# Substitutions in a minibinder against the copper chaperone PCu(A)C

The target, PCu(A)C from Deinococcus: MPHLTVFSTSPLRAAALAAALLTAGGLALAQHTGHAAPAVTPARTMAAKLPLTVLSATIVTVPPGITETSAHLTLKNPGSTAVVLTGASSATFGHVMLMKTTRTGAMTGMKTVPTLTVPARGTLTMGPAGDHLMLMGLKRPLKPGEKITLTLKAKDGRTLNVTATVRKP

The starting 64-residue minibinder: DLKKELKEIKEEVKKEAKGNDEAAEVAFNIMFFQLKKDGKLTKESIDKAEEGAKKFIEFYKENQ

The predicted pose of the binder on its target:
Amino acid sequence: MPHLTVFSTSPLRAAALAAALLTAGGLALAQHTGHAAPAVTPARTMAAKLPLTVLSATIVTVPPGITETSAHLTLKNPGSTAVVLTGASSATFGHVMLMKTTRTGAMTGMKTVPTLTVPARGTLTMGPAGDHLMLMGLKRPLKPGEKITLTLKAKDGRTLNVTATVRKP
Amino acid sequence: DLKKELKEIKEEVKKEAKGNDEAAEVAFNIMFFQLKKDGKLTKESIDKAEEGAKKFIEFYKENQ
Repeated sequence: MPHLTVFSTSPLRAAALAAALLTAGGLALAQHTGHAAPAVTPARTMAAKLPLTVLSATIVTVPPGITETSAHLTLKNPGSTAVVLTGASSATFGHVMLMKTTRTGAMTGMKTVPTLTVPARGTLTMGPAGDHLMLMGLKRPLKPGEKITLTLKAKDGRTLNVTATVRKP
Repeated sequence: DLKKELKEIKEEVKKEAKGNDEAAEVAFNIMFFQLKKDGKLTKESIDKAEEGAKKFIEFYKENQ
């Protein structure tokens, strides 16, 4: 019984370590020759673009002199892996923050969060009762009906361009 | 207490939005940014945040 544990881990690893002392930097590194990669091989060819379907995307218009507003996206994830959004950007705004709204009713609070998740096989629906994007530093006036591109960024570095429509609240 | 004053302004803004939670949200974003830009909670920073939020609420009411 005890010896089983020892032999399952020793002979094969020791031999592999010797071969690569050179790029060796990888010693602790090369311990999984041939087996290490799969866990980090996302859909590499698809990694350049997030596999999300945009069901809706809106931005609330604001009067001249006001430079902050909200965007609400509804994002469907048909994939089997959750998508963790870490940020967004736009050529029209100086900065975008991810926001979460508490469900406390009359005393609804909001706070910045580091991430928003679109569940595997699921949907993230943004709105005043839930999450939203705070758009800050508007660079030019908005017109109702106009289209604004928002670029979403995921934890793994993939992005998605989303066309949002400006509308009245 | 400045935190209490800010809370009361938020409640007034929500009341003025008349149940339009999206409008209230935008007004709160305006307040949040103003306070973040000033870096500290002062009577002056609260007054500027309130002014911005009320300007948006008036715009919302005029565009109903």

The target site is a strand surface bearing Ser70, His72, His132 and several methionines, bordered by loops with Pro63, Pro128 and Pro169. The binder meets it mainly with its second and third helices. All structures and binding effects here come from calculation, not experiment. Each design modifies the incumbent, the best so far, and is compared with it.

1. Tyrosine in place of Phe33, which rests on target Glu68 and Met136, and phenylalanine in place of Tyr60, on target Pro169: what happens to affinity? Predicted affinity decreases. Both new rings add contacts, but the binder shifts and its Glu22 loses a hydrogen bond to target His72.

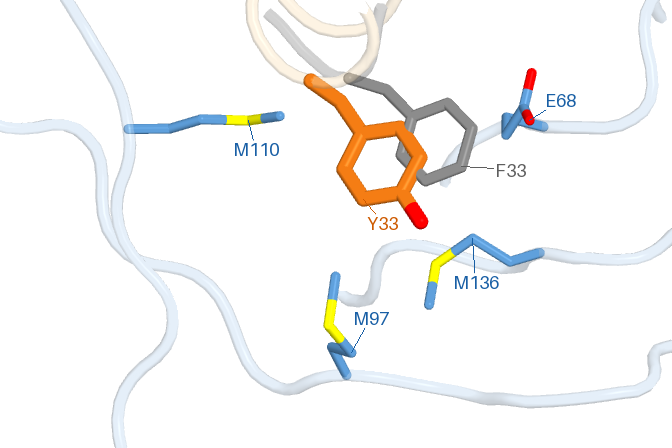
Tyrosine in place of Phe33 near target Glu68, Met97 and Met136, with the old side chain gray, the new orange and target residues blue. Only one of the repeated predictions is pictured each time, with dashes for its possible hydrogen bonds; the text follows the consensus of the predictions, so the two can differ.

2. Would methionine in place of Lys36 and glutamine in place of Asn63, which graze target Met97 and Lys168 respectively, tighten or loosen the grip? Loosen it, by prediction. Gln63 settles against Lys168, but Met36 only skims the target's methionines, perhaps too little to offset an accompanying shift.

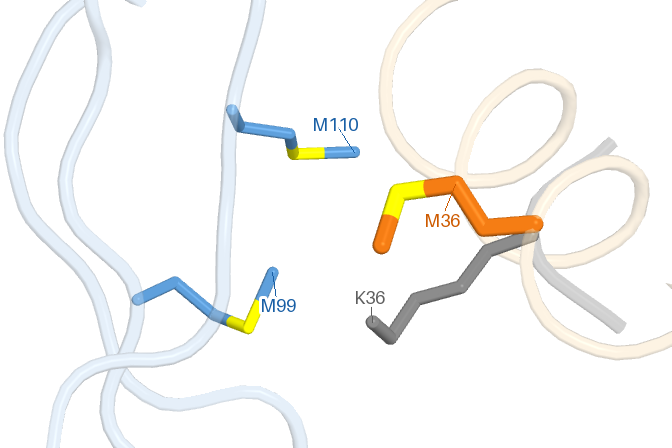
Methionine in place of Lys36, with target Met99 and Met110.

3. Phe56 covers target Val62 and Pro169, and Phe59 covers target Thr61 through Pro63. Do methionine in place of Phe56 and tyrosine in place of Phe59 strengthen or weaken binding? Neither; predicted binding stays about the same. Both reach Pro63, suggesting this loop accepts various bulky groups. Binder Glu22 again loses its hydrogen bond, so that loss need not be decisive.

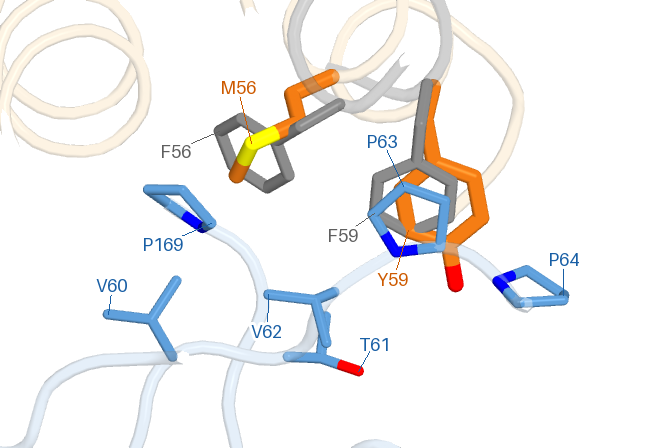
Methionine and tyrosine in place of Phe56 and Phe59, with target Val60 through Pro64 and Pro169.

4. Lys55 hydrogen-bonds to the target's Pro64 backbone and leans on its Ile66. With glutamate in place of Lys55 and tryptophan in place of Phe33, which lies on target Glu68 and Met136, is binding tighter or looser? Looser, in the model. The binder docks differently, Trp33 moves to target Met99, Thr112 and Met134, and Glu55 disengages. Glutamate cannot donate lysine's hydrogen bond, and tryptophan may be too large.

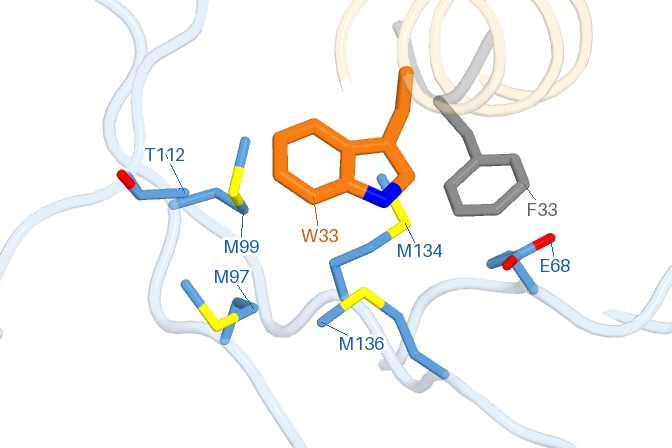
Tryptophan in place of Phe33, with target Glu68, Met99, Thr112 and Met134.

5. Glu11 brushes target Met107, and Asp21 sits on target Pro128. If only gains count, do arginine in place of Glu11 and tyrosine in place of Asp21 qualify? They don't; computed binding goes down. Neither newcomer holds a steady contact, and losing the Pro128 packing may contribute.

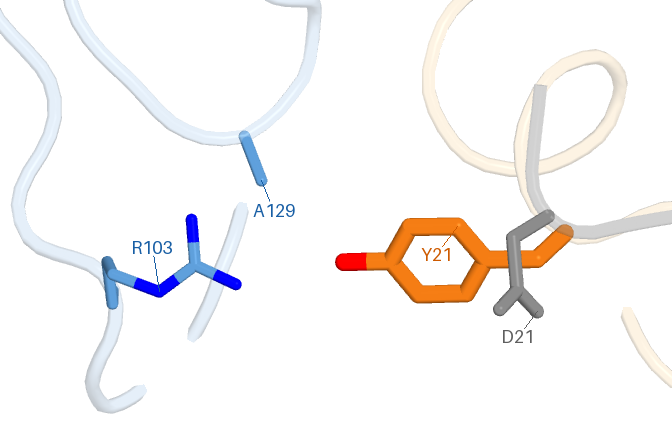
Tyrosine in place of Asp21, with target Arg103 and Ala129.

6. Glu22 touches target Val60, hydrogen-bonds to His72 and forms a salt bridge with Arg167; Glu25 hydrogen-bonds to target Ser70, His72 and His132. Do isoleucine in place of Glu22 and alanine in place of Glu25 improve or worsen binding? They are predicted to worsen it. Both touch target Pro128, but this packing probably cannot repay losing both sets of polar bonds.

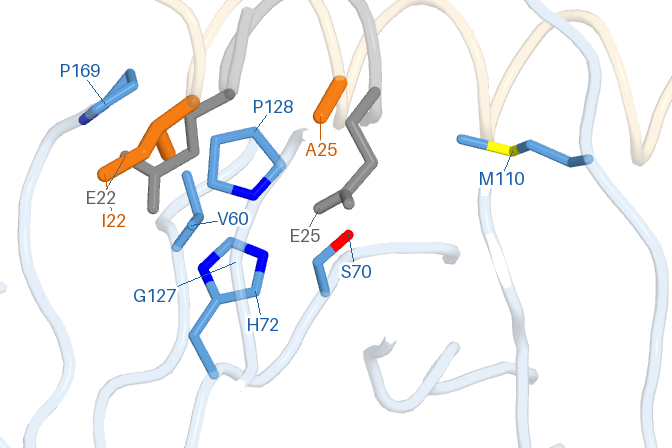
Isoleucine and alanine in place of Glu22 and Glu25, with target Val60, Ser70, His72 and Pro128.

7. How does affinity respond to alanine in place of Asp21, on target Pro128, and lysine in place of Glu25, the partner of the target's serine and histidines? Modelled affinity decreases. Ala21 keeps its contact, while Lys25 bonds instead to target Thr101 and the Pro128 and Gly130 backbone. A positive charge may suit the histidines poorly.

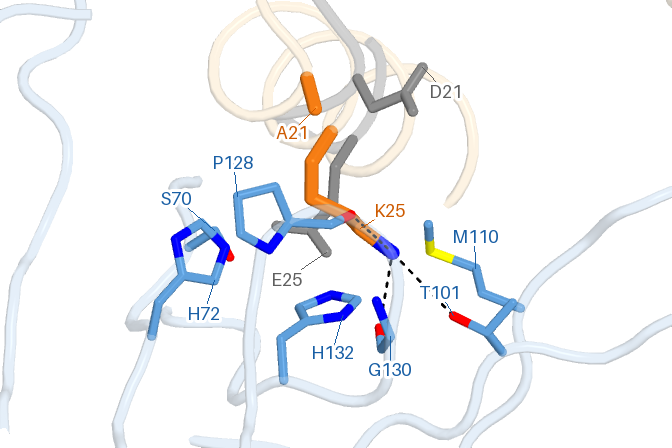
Alanine and lysine in place of Asp21 and Glu25, with target Thr101, Pro128, Gly130 and His132.

8. Would arginine in place of Glu22, which pairs with target Arg167, and leucine in place of Phe32, on target Thr112 and Met134, tighten or loosen the grip? Loosen it greatly, the prediction says. The salt bridge disappears, Leu32 reaches only target Gly109, and the shifted binder loses Glu25's bonds to target Ser70 and His72. The ring may have steadied the helix on the strands.

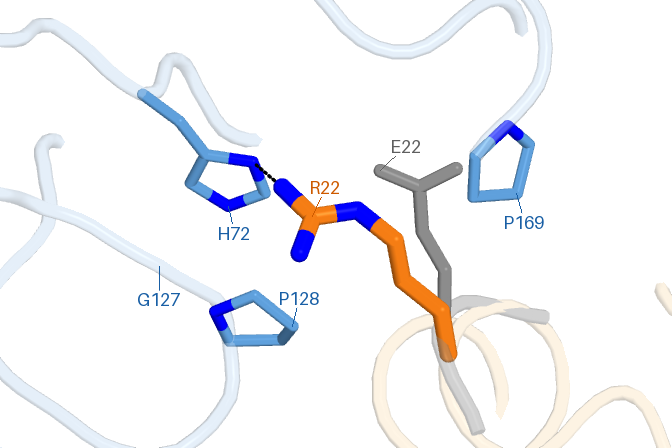
Arginine in place of Glu22, with target His72, Pro128 and Pro169.

9. Phe28 lies on target Met110, and Ile30 on target Ile66. Do tryptophan in place of Phe28 and leucine in place of Ile30 strengthen or weaken binding? They are predicted to weaken it sharply. As the binder shifts, Trp28 bonds to the target's Thr108 backbone and Leu30 moves to target Thr69 and Met134. Both leave their nonpolar partners, suggesting that shape matters here.

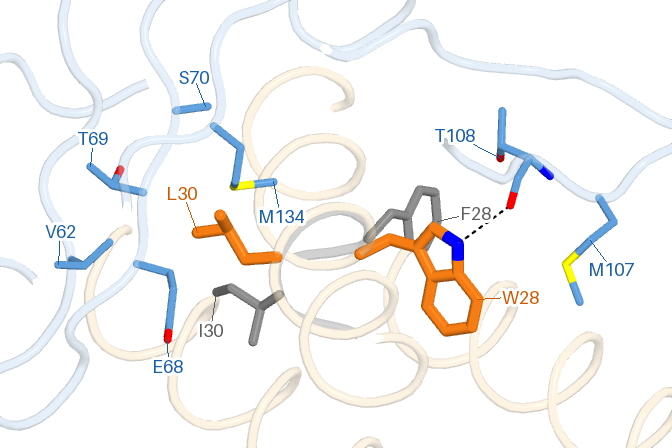
Tryptophan and leucine in place of Phe28 and Ile30, with target Thr69, Thr108 and Met134.

10. Is binding tighter or looser with arginine in place of Glu22, the partner of target His72 and Arg167, and valine in place of Phe56, on target Val62 and Pro169? Neither; it is expected to bind about as well. Arg22 packs broadly despite the like charge of Arg167, and Val56 finds target Pro63 and Ile66. This casts suspicion on Leu32 in design 8, without isolating it.

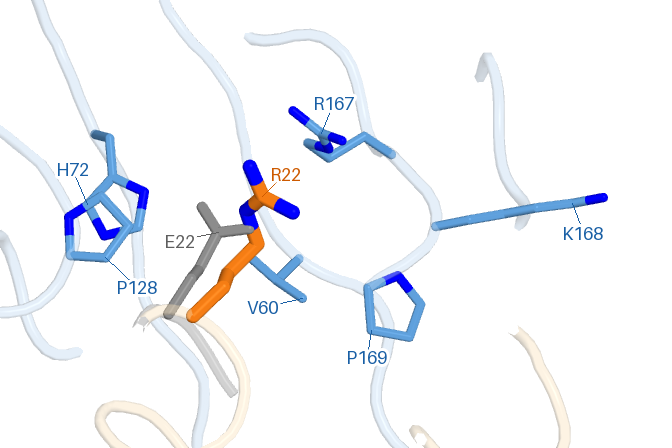
Arginine in place of Glu22, with target Val60, His72, Pro128 and Arg167.

11. Asn29 hydrogen-bonds to target Ser70 and His132, while Glu22 bonds to target His72 and Arg167. If only gains count, do valine in place of Glu22 and aspartate in place of Asn29 qualify? They do; predicted binding goes up, and this becomes the incumbent. Val22 nestles against target His72, Pro128 and Pro169, while Asp29 retains both hydrogen bonds. Compact packing or a charged acceptor could explain the gain.

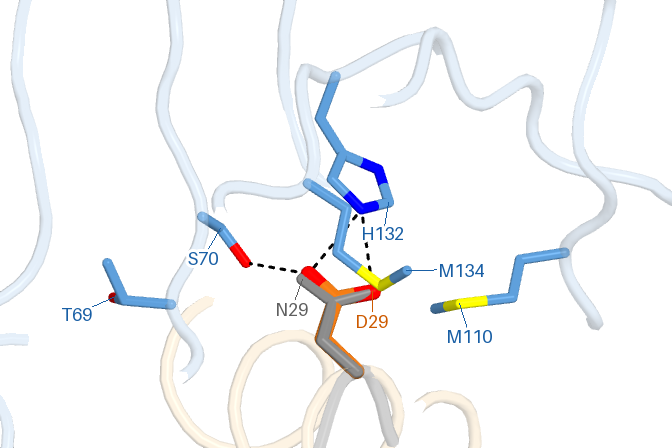
Aspartate in place of Asn29, with target Ser70, His132 and Met134.

12. Do aspartate in place of Glu25, bonded to target Ser70 and both histidines, and asparagine in place of Lys55, bonded to the target's Pro64 backbone, improve or worsen binding? They worsen it, as computed. Of those partners Asp25 keeps only His72, adding the target's Ala129 backbone, and Asn55 just brushes target Ile66. Both may be too short for their former bonds.

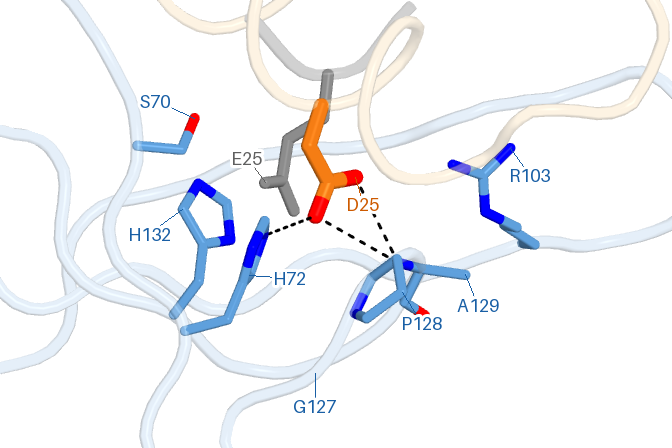
Aspartate in place of Glu25, with target Ser70, His72, Ala129 and His132.

13. Val22 contacts target His72, Pro128 and Pro169, and Ala23 grazes Pro169. What do asparagine in place of Val22 and glutamine in place of Ala23 do to affinity? Predicted affinity falls steeply. Both touch only Pro169, and binder Lys55 and Phe59 lose some packing. Two amides may fit poorly between the prolines.

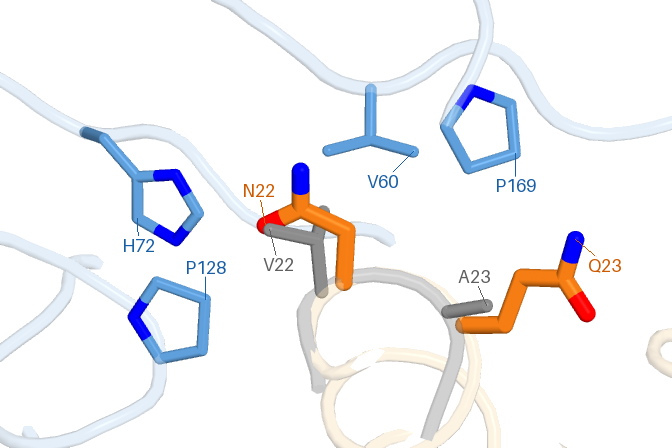
Asparagine and glutamine in place of Val22 and Ala23, with target His72, Pro128 and Pro169.

14. Would serine in place of Glu25, bonded to target Ser70, His72 and His132, and valine in place of Phe33, on target Glu68 and Met136, tighten or loosen the grip? Likely neither, by prediction. Ser25 bonds only to the target's Pro128 backbone, while Val33 adds target Met134. A loss and a gain may cancel.

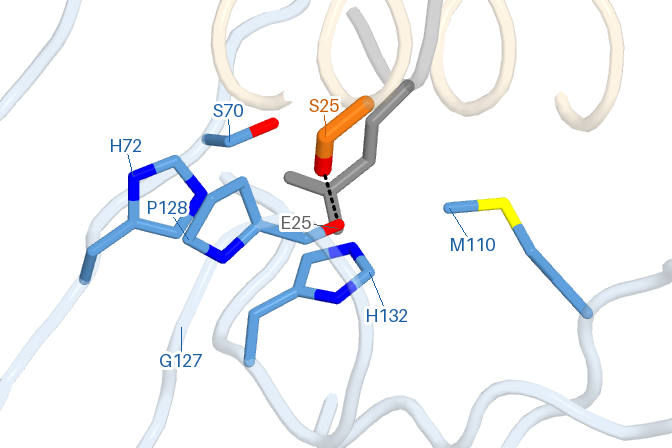
Serine in place of Glu25, with target Ser70, His72, Pro128 and His132.

15. Do glutamate in place of Lys7, which skims target Met107, and valine in place of Phe33, on target Glu68 and Met136, strengthen or weaken binding? They are predicted to strengthen it, and both join the incumbent. The binder shifts, Glu7 takes over Met107 from Glu11, and Val33 again adds target Met134. Valine may fit better than a ring, though Glu7 could share the credit.

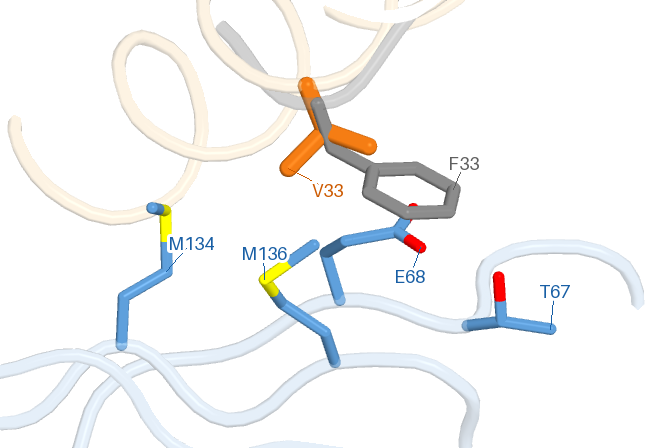
Valine in place of Phe33, with target Glu68, Met134 and Met136.

16. With glutamate in place of Asp21, on target Pro128, and isoleucine in place of Leu35, which has no lasting target contact, is binding tighter or looser? Neither, in the model. These conservative substitutions leave the contacts unchanged.

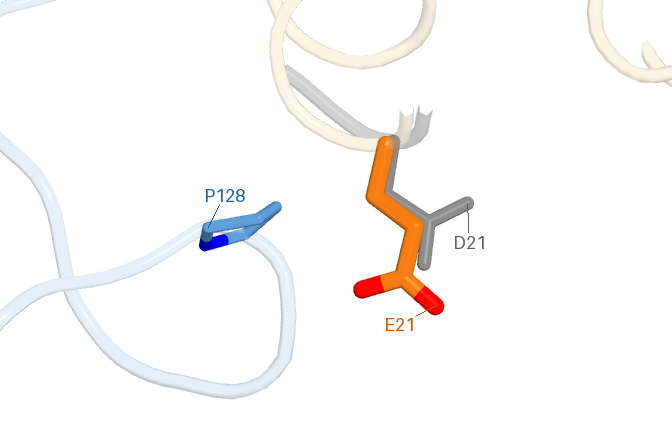
Glutamate in place of Asp21, with target Pro128.

17. If only gains count, do alanine in place of Asp21, on target Pro128, and methionine in place of Phe28, on target Met110, qualify? They don't; predicted binding is flat. Both keep their partners despite a shift, so neither the charge nor the ring seems essential.

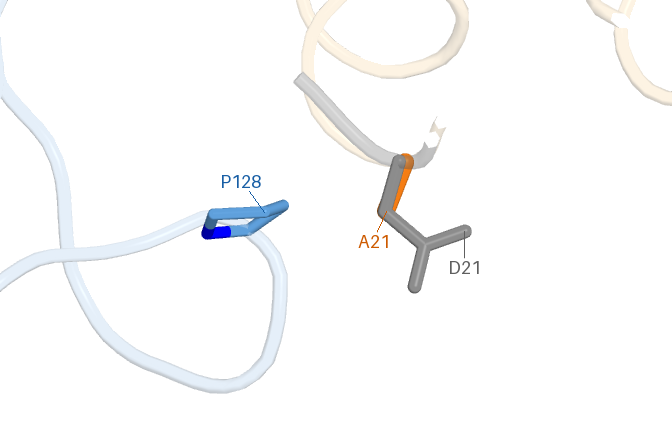
Alanine in place of Asp21, with target Pro128.

18. Do phenylalanine in place of Glu25, bonded to the target's serine and histidines, and glutamate in place of Phe59, on target Thr61 through Pro63, improve or worsen binding? They are expected to worsen it. Phe25 turns toward target Thr101 and Thr108, and Glu59 keeps only Pro63. Each probably brings chemistry unsuited to its patch.

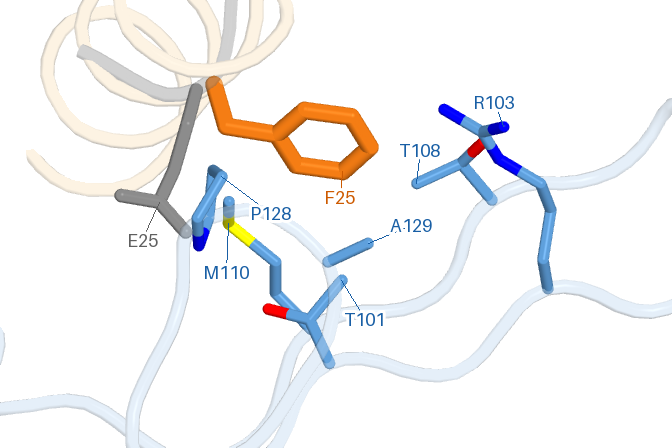
Phenylalanine in place of Glu25, with target Thr101, Thr108, Pro128 and Ala129.

19. Glu25 and Asp29 both hydrogen-bond to target Ser70 and His132. How do threonine in place of Glu25 and methionine in place of Asp29 affect affinity? Computed affinity drops greatly. Thr25 bonds to the target's Pro128 backbone and Met29 merely packs, likely leaving the polar center without partners.

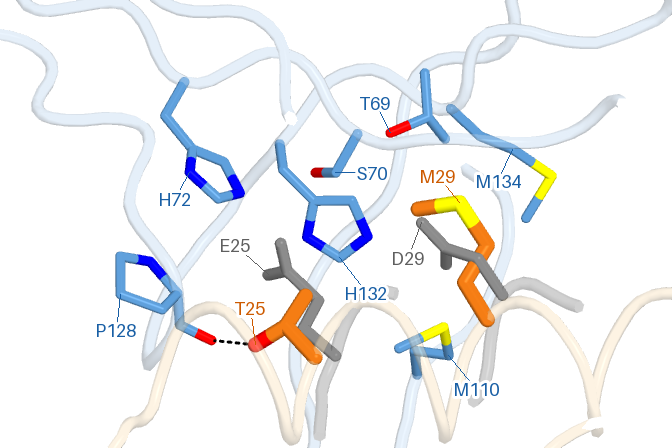
Threonine and methionine in place of Glu25 and Asp29, with target Ser70, His72, Pro128 and His132.

The best overall is design 15, which carries Glu7, Val22, Asp29 and Val33 and is predicted to bind better than the start: DLKKELEEIKEEVKKEAKGNDVAAEVAFDIMFVQLKKDGKLTKESIDKAEEGAKKFIEFYKENQ

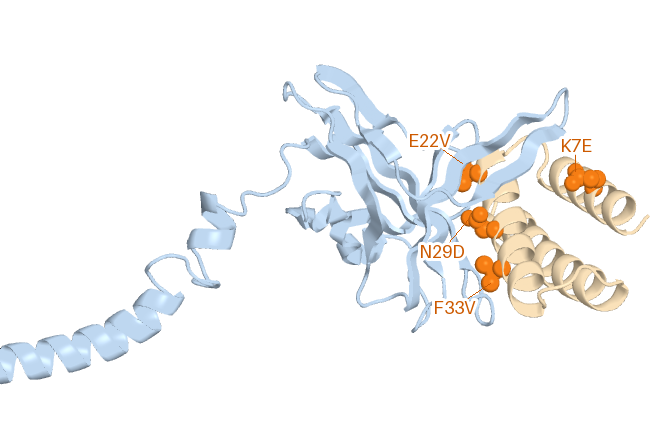
The final complex, with the target pale blue, the binder pale orange and substituted side chains as orange spheres.

Against this target, the predictions favor a polar center with a nonpolar rim. Binder Glu25 and Asp29 supply hydrogen bonds to target Ser70 and His132, with Glu25 also reaching His72. Around them, the favored residues are valine at 22 and 33, isoleucine at 30, phenylalanine at 32 on the target's methionines, and phenylalanine or methionine at 28. Lys55 and an aromatic ring at 59 hold the target loop from Thr61 to Ile66, while positions 21 and 56 allow some variety.

The predictions disfavor removing both central acids, enlarging the rings at 28 or 33, shrinking 32, placing amides at 22 and 23, and putting acids at 55 or 59. Because substitutions came in pairs, these single-position preferences remain inferences.